Shaping a minibinder against ribosomal protein uL18

The starting design was a helical minibinder of 68 residues, lying across the strands and neighbouring loops of its target, the large ribosomal subunit protein uL18. Every structure and every effect on binding here was computed, and none was measured.

The target sequence: MSGFKSSEKRRQSRLSRKVRLRKKIKGTEERPRLAIFRSSKHIYAQLIDDTSHSVICASSTCAKDFESEGSTGNVLSAKKVGETLGERAKAKGFHKVVFDKGGFRYHGRVKALADAAREAGLEF

The starting binder: SREQARWFIAQVIEELDAGLLDIEKAAELVADQPILRRALRAYMRENPQPSPNARELDRLVRRLEAQQ

Predicted complex (target, then binder):
């Protein structure tokens, strides 16, 4: 029986787990998180306010209105995704972000997306 | 991370329900990564009445996984 574990003890356990999780990149209302996911054929970027659990805007090669001049899995398409994300973020009044490349290396499509977002006016 | 994958799945489904994403392309993105496949399965377990798009996404991802 573990009935001696009071509600205070359970709260302490939850706080301990919360402390271990604090080291992850977090976005805020003032500096939302630019998160990236990609596959061999697609790249998806979103701007997230982690404090309100809200997606501010997103851009991807998966969008119904995305037009590519070739493969959706190339650097040119990643650049277009980054440009669109930057434009959408600025239209909503966001300029500063925290970049979360999600364990992907900073080169190729990931770099192209990030560079285009900066060229569109995002700071990070 | 597992938390980020869960968030991503929820957002993809929301965008599908809003008519913003091509479901086949979304399924290709999700199916390519084991962490995203696991997050989708968790989403489906936690939502006993998921939207039609969530159900179709799950079906397509499972089909693509089986073809690998």
């Amino acid at each position: 029986m573990s009935g001696f574990k009071s509600s205070e003890k359970r709260r302490q356990s939850r706080l301990s787990r919360k402390v271990r999780l604090r080291k992850k990149i977090k976005g805020t209302e003032e500096r939302p998180r630019l998160a990236i996911f990609r596959s061999s054929k697609h790249i998806y970027a979103q701007l997230i306010d982690d404090t309100s659990h809200s997606v501010i805007c997103a851009s991807s090669t998966c969008a119904k209105d995305f037009e590519s001049e070739g493969s959706t899995g190339n650097v040119l398409s990643a650049k277009k995704v980054g440009e669109t994300l930057g434009e959408r973020a600025k239209a909503k009044g966001f300029h500063k972000v925290v970049f979360d490349k999600g364990g992907f290396r900073y080169h190729g499509r990931v770099k192209a997306l990030a560079d285009a977002a900066r060229e569109a006016g995002l700071e990070f | 991370s597992r938390e980020q994958a869960r968030w991503f799945i929820a957002q993809v489904i929301e965008e599908l329900d809003a008519g913003l994403l091509d479901i086949e392309k979304a399924a290709e993105l999700v199916a390519d990564q084991p962490i995203l496949r696991r997050a989708l399965r968790a989403y489906m377990r936690e939502n006993p009445q998921p939207s039609p798009n969530a159900r179709e996404l799950d079906r397509l991802v499972r089909r693509l996984e089986a073809q690998q």

At the centre, the binder's Phe8, Leu29 and Leu36 covered a patch around the target's Phe37 and Tyr44. To one side, the binder's Leu20 and Asp22 paired backbone to backbone with the target's Lys64 and Cys62. Each step mutated the best design so far, which we will call the reference.

We begin with leucine 21 to phenylalanine and lysine 25 to arginine. According to the prediction, this variant bound far worse than the reference. Leu21 had rested on the target's Cys62 and Ala63, and Lys25 on its His42 and Cys62. The variant could not be placed reliably, and neither mutation could be singled out.

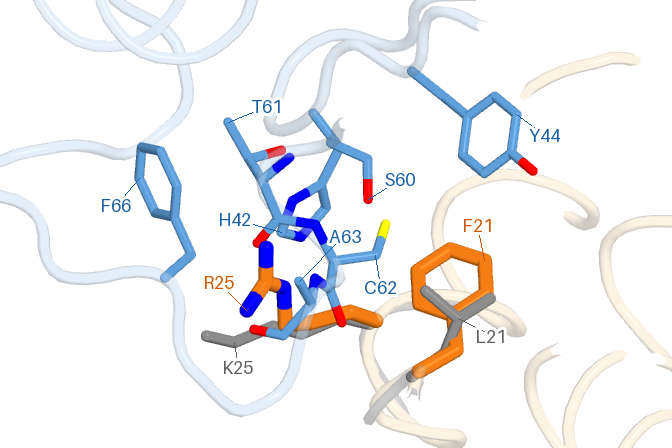
Leucine 21 to phenylalanine and lysine 25 to arginine, overlaid on the earlier pose near target His42, Cys62 and Ala63, with old side chains gray, new ones orange and target residues blue. Throughout, dashed lines are the polar contacts of just the one model drawn; the description keeps to bonds found in a majority of the models.

For lysine 25 to leucine, predicted binding deteriorated. Again no trustworthy pose emerged. A branched leucine may have been a poor substitute for the long, flexible chain lying along the target's His42 and Cys62.

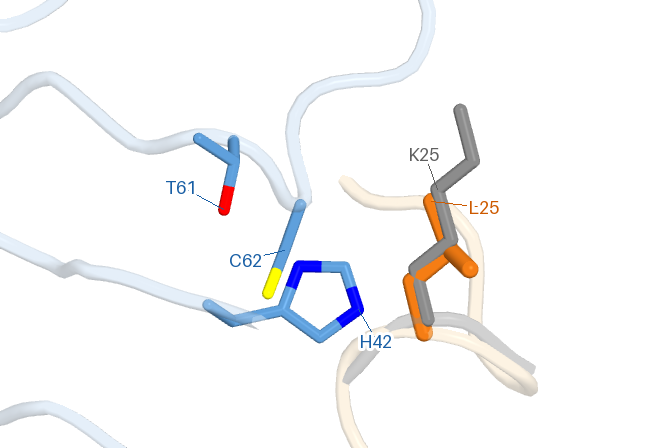
Lysine 25 to leucine, beside target His42, Thr61 and Cys62.

Next came phenylalanine 8 to tyrosine, and modelled binding dropped. The ring still sat on the target's Phe37 and Tyr44, but its added hydroxyl gained no hydrogen bond to the target, perhaps making it costly to bury.

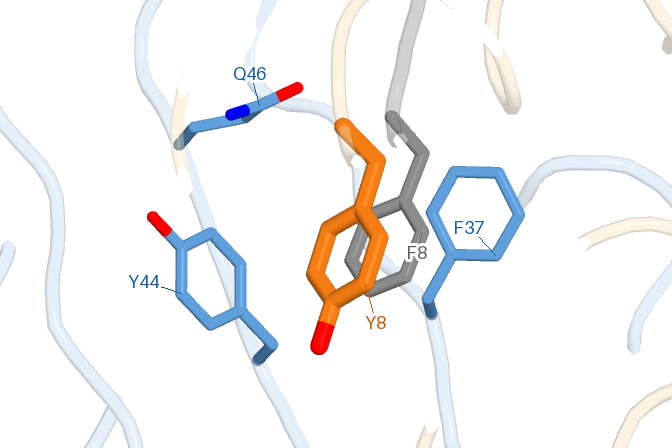
Phenylalanine 8 to tyrosine, beside target Phe37, Tyr44 and Gln46.

Against the reference, glutamine 11 to asparagine was predicted to make a poorer binder. The shorter amide stayed on the target's Val55 and added a hydrogen bond to its Tyr44, so the contacts did not explain the loss.

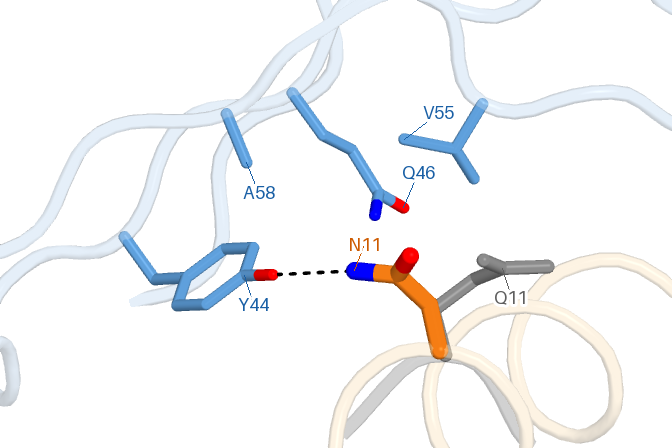
Glutamine 11 to asparagine, near target Tyr44 and Val55.

When it came to leucine 36 to tyrosine, computed binding got far better, and this became the reference. From the third helix, tyrosine kept leucine's contact with the target's Phe37 and also hydrogen-bonded to the backbone of its Arg38. Elsewhere, binder Glu28 gained a salt bridge to target Lys41. Adding polar bonds without giving up packing plausibly helped.

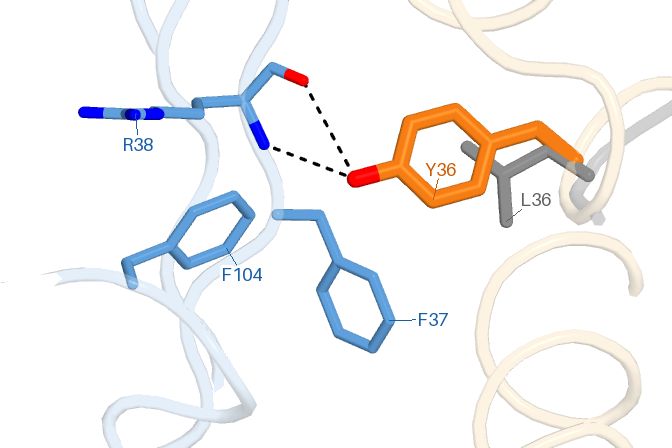
Leucine 36 to tyrosine, beside target Phe37 and Arg38.

The glutamine 33 to phenylalanine variant was judged far worse in predicted binding. This binder loop residue had hydrogen-bonded to the backbone of the target's Arg38. The ring could make no such bond and only grazed target Arg38 and Ser39, apparently offering little in exchange.

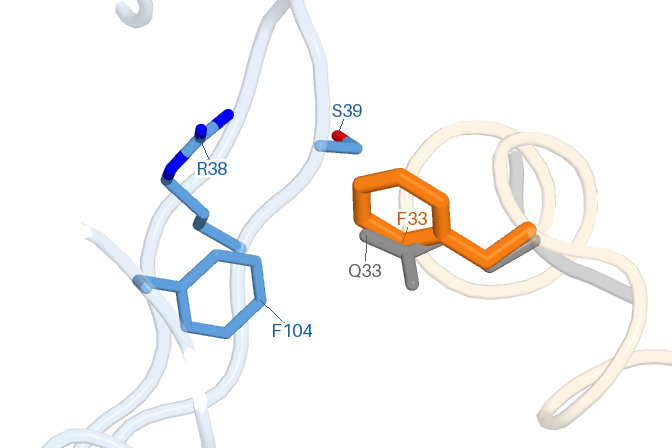
Glutamine 33 to phenylalanine, near target Arg38 and Ser39.

With leucine 20 to tyrosine and leucine 21 to tyrosine, the prediction was for far weaker binding. Position 20 kept its backbone bond, while position 21 spread from the target's Cys62 onto its Tyr44, Ser60 and Ala63. Binder Glu15 lost its hold on that Tyr44, which suggested crowding, though neither mutation was tested alone.

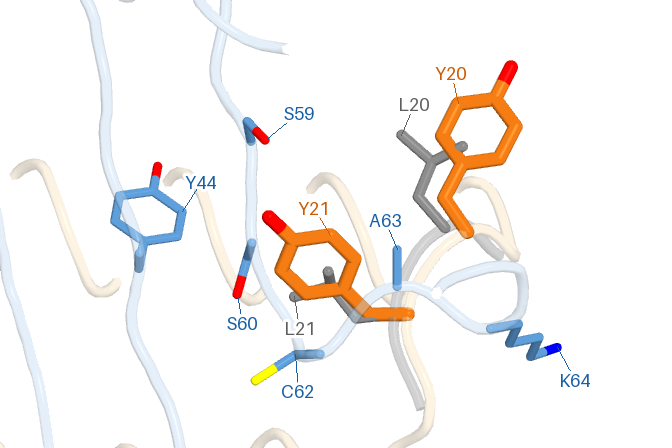
Leucines 20 and 21 to tyrosine, near target Tyr44, Cys62 and Lys64.

For glutamine 4 to aspartate, predicted binding improved, and the mutation joined Tyr36 in the reference. On the first helix, glutamine had touched the target's Arg33 and hydrogen-bonded to its Asp100. Aspartate formed a salt bridge with that arginine and touched target Phe37, apparently outweighing the repulsion from Asp100.

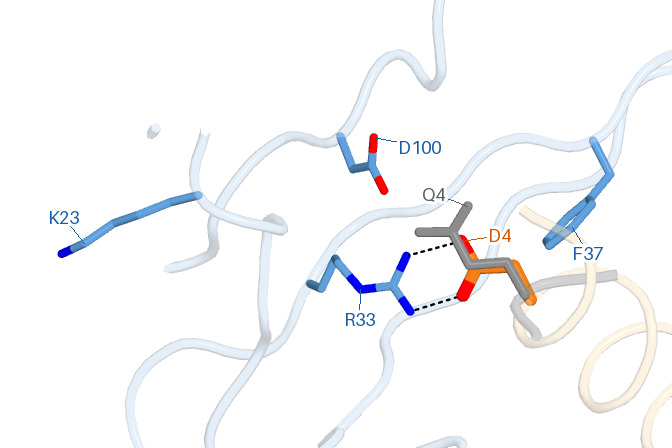
Glutamine 4 to aspartate, among target Arg33, Phe37 and Asp100.

Then came glycine 19 to tryptophan with lysine 25 to glutamine, and modelled binding fell. Tryptophan, like glycine, hardly reached the target's Lys64, and glutamine stayed on its His42 and Cys62. The contacts gave no explanation, although losing a flexible loop glycine or a positive charge might have mattered.

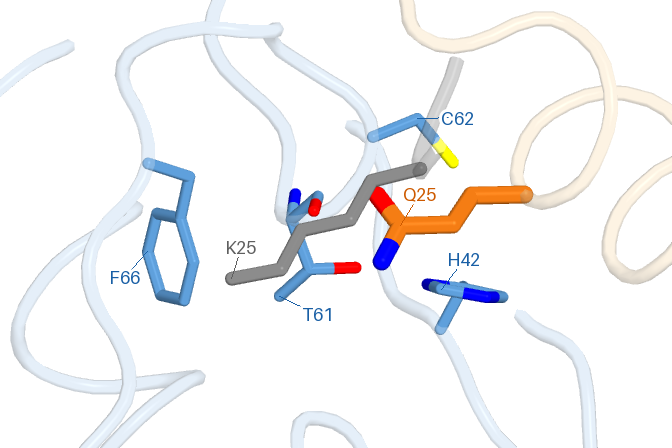
Lysine 25 to glutamine, beside target His42 and Cys62.

Phenylalanine 8 to leucine was predicted to leave the binder weaker than the reference. Leucine still met the target's Phe37 and Tyr44, while binder Leu29 slipped off target Ser39. Together with the tyrosine result, this suggested that the aromatic patch preferred a plain aromatic partner.

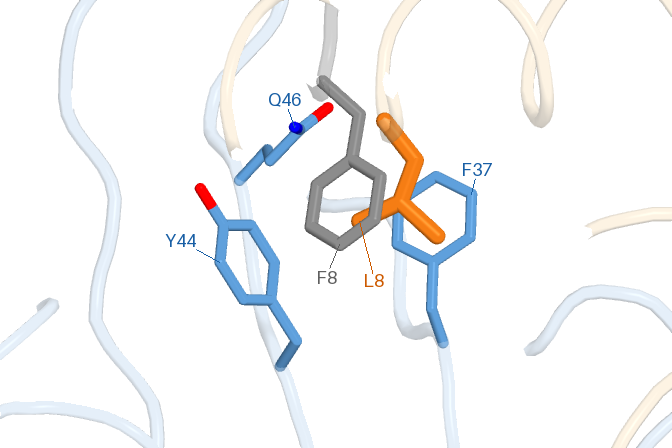
Phenylalanine 8 to leucine, beside target Phe37 and Tyr44.

As for aspartate 32 to histidine, computed binding got worse. This loop position extended its contact from the target's Ser39 to Ser40 as well, but the salt bridge between binder Glu28 and target Lys41 disappeared, possibly the more valuable interaction.

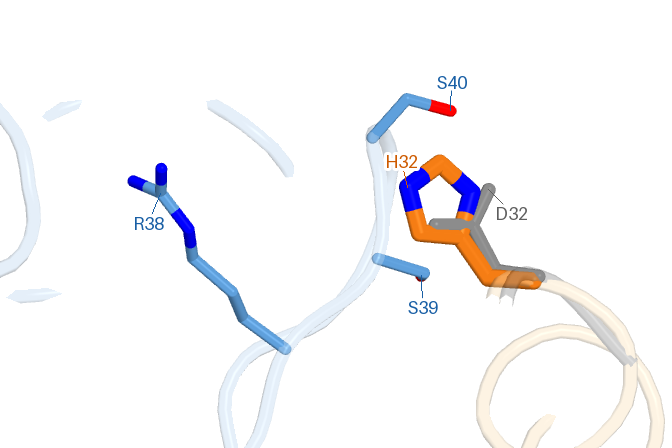
Aspartate 32 to histidine near target Ser39 and Ser40, with the old binder overlaid on the new pose.

The tyrosine 36 to glutamate variant was judged about equivalent in predicted binding, and the reference kept tyrosine. Glutamate lost the bond to the target's Arg38 and scarcely met its Phe37. However, binder Glu28 and Asp32 gained hydrogen bonds to target Ser39 and Ser40, which may have compensated.

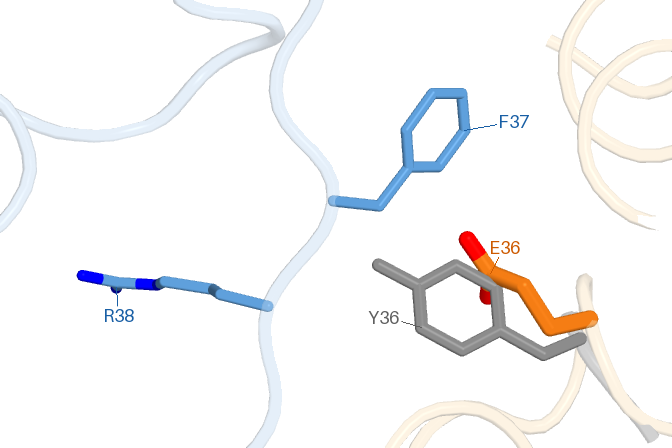
Tyrosine 36 to glutamate, beside target Phe37 and Arg38.

According to the prediction, leucine 20 to lysine made little difference, so leucine stayed. The bond to the target's Lys64 ran through the backbone and survived, which probably explained the tolerance. Binder Trp7 gained a hydrogen bond to target His53 without evident benefit.

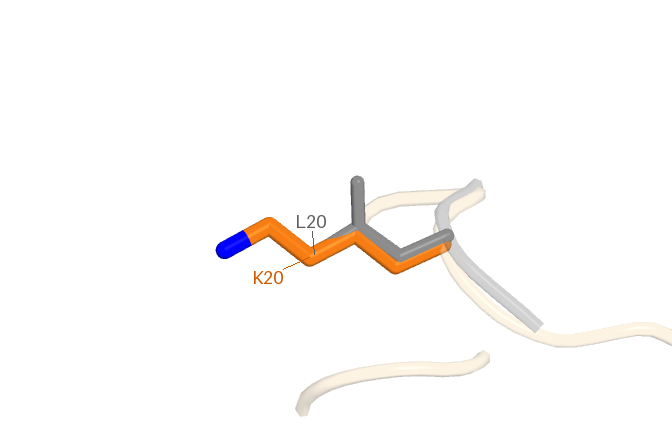
Leucine 20 to lysine, with no target residue near enough to draw.

For leucine 29 to tyrosine, predicted binding deteriorated sharply. From the second helix, leucine had nestled among the target's Arg38, Ser39, His42, Tyr44 and Cys62. Tyrosine traded target Tyr44 for Phe37, and binder Asp4 lost its salt bridge, as though the larger ring had shifted the fit.

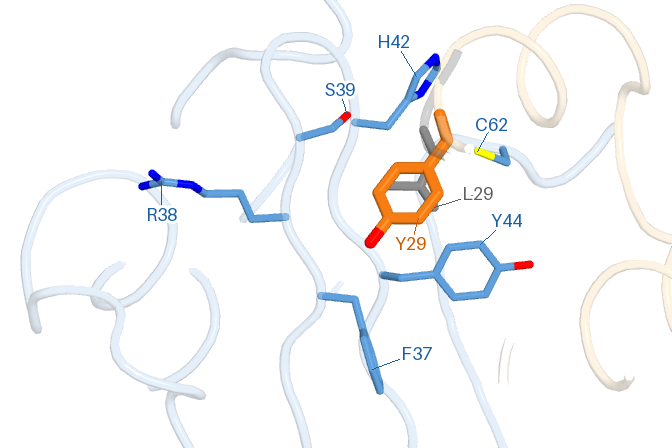
Leucine 29 to tyrosine, among target Phe37, His42, Tyr44 and Cys62.

The next step paired lysine 25 to arginine with aspartate 32 to glutamate, and modelled binding rose. Both entered the reference. Arginine kept lysine's packing and hydrogen-bonded to the backbone of the target's Thr61, Ala63 and Phe66, a role suited to its broad guanidinium group. The longer glutamate stayed on target Ser39 and bonded to both backbone and side chain of Ser40. Either mutation could have supplied the gain. Arginine's earlier failure now cast suspicion on its companion, Phe21, although the surrounding design had also changed.

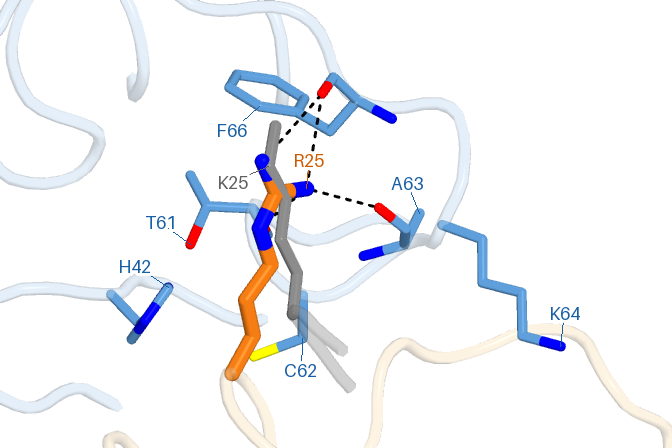
Lysine 25 to arginine, near target His42, Thr61, Ala63 and Phe66.

Against this reference, glutamine 11 to aspartate was predicted to make a far poorer binder. It kept the contact with the target's Val55 and added hydrogen bonds to its Tyr44 and Gln46, but binder Asp22 and Glu28 lost contacts with target Lys64 and Ser39. As with asparagine, shortening the side chain may have hurt, here perhaps compounded by partly burying a charge.

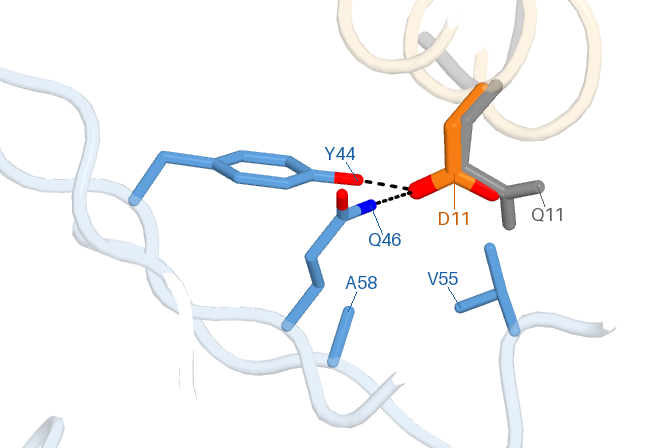
Glutamine 11 to aspartate, near target Tyr44, Gln46 and Val55.

When it came to glutamine 11 to valine with glutamate 28 to lysine, computed binding got far worse. Valine still touched the target's Val55. Lysine gave up glutamate's salt bridge to target Lys41 and its hydrogen bonds to Ser39 and His42. Charge reversal was a plausible cause, but valine could have contributed.

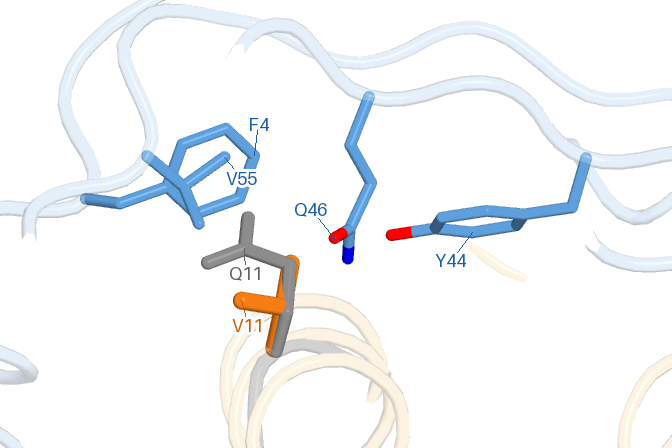
Glutamine 11 to valine near target Tyr44 and Val55, with the old binder overlaid on the new pose.

The glutamate 15 to proline variant was judged far worse in predicted binding. Glutamate had both leaned on and hydrogen-bonded to the target's Tyr44, which proline only brushed. Lacking a backbone amide hydrogen, proline may also have disturbed the first helix.

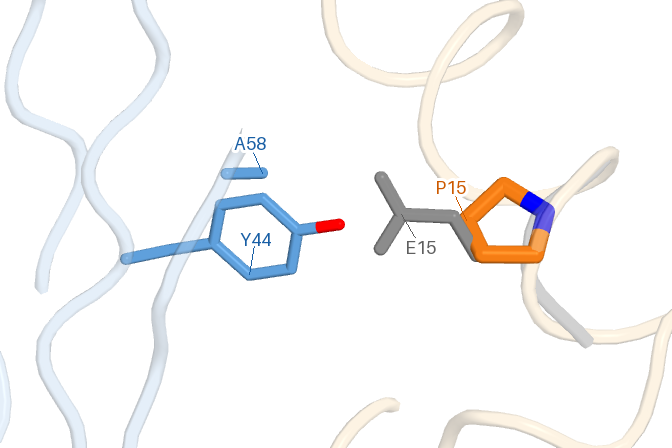
Glutamate 15 to proline, near target Tyr44 and Ala58.

With arginine 25 to alanine and leucine 29 to phenylalanine, the prediction was for far weaker binding. Alanine kept only the contact with the target's Cys62, losing arginine's hydrogen bonds. Phenylalanine spread onto target Phe37, Ser39 and Ile43, while binder Glu15, Asp22 and Glu28 lost contacts. Lost anchoring, extra bulk or both could have been responsible.

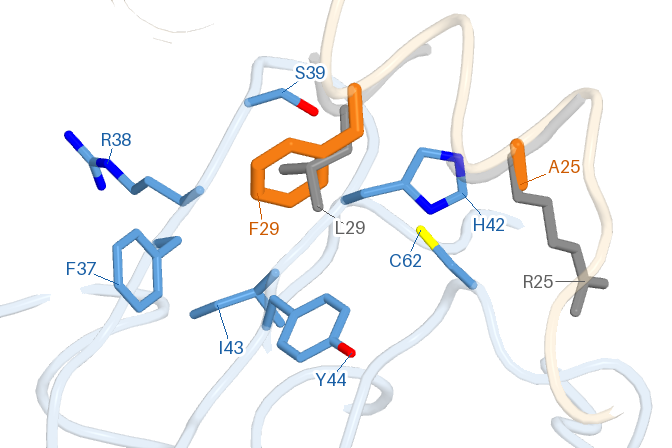
Arginine 25 to alanine and leucine 29 to phenylalanine, among target Phe37, His42, Tyr44 and Cys62.

The best design overall therefore carried Asp4, Arg25, Glu32 and Tyr36. It was predicted to bind far better than the start, with a confidently modelled interface.

Its sequence: SREDARWFIAQVIEELDAGLLDIERAAELVAEQPIYRRALRAYMRENPQPSPNARELDRLVRRLEAQQ

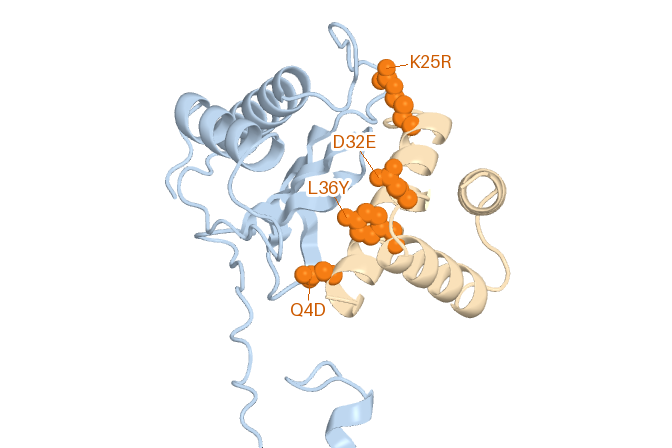
The final complex, with the target pale blue, the binder pale orange and the side chains changed from the start as orange spheres.

So what did this target want? At the centre, the predictions favored snug nonpolar packing around its Phe37 and Tyr44, supplied by the binder's phenylalanine at 8 and leucine at 29. Tyrosine at binder position 36 added a hydrogen bond and far outdid leucine, though glutamate later did about as well.

Around that centre, they favored polar side chains of suitable reach and charge on the binder: Asp4 for target Arg33, Gln11 over target Val55, Glu15 for target Tyr44, Glu28 for target Lys41 and His42, and Gln33 for the backbone of target Arg38. Binder Arg25 and Glu32, favored as a pair, bonded to the target's loops, while position 20 worked through its backbone and tolerated lysine.

The predictions went against designs with aromatic rings at binder positions 21, 29 or 33, shorter side chains at 11, proline at 15, a reversed charge at 28, or no positive charge at 25, although several of these were seen only in paired mutations. Extra contacts alone were a poor guide to predicted binding, especially when they came at the expense of existing ones.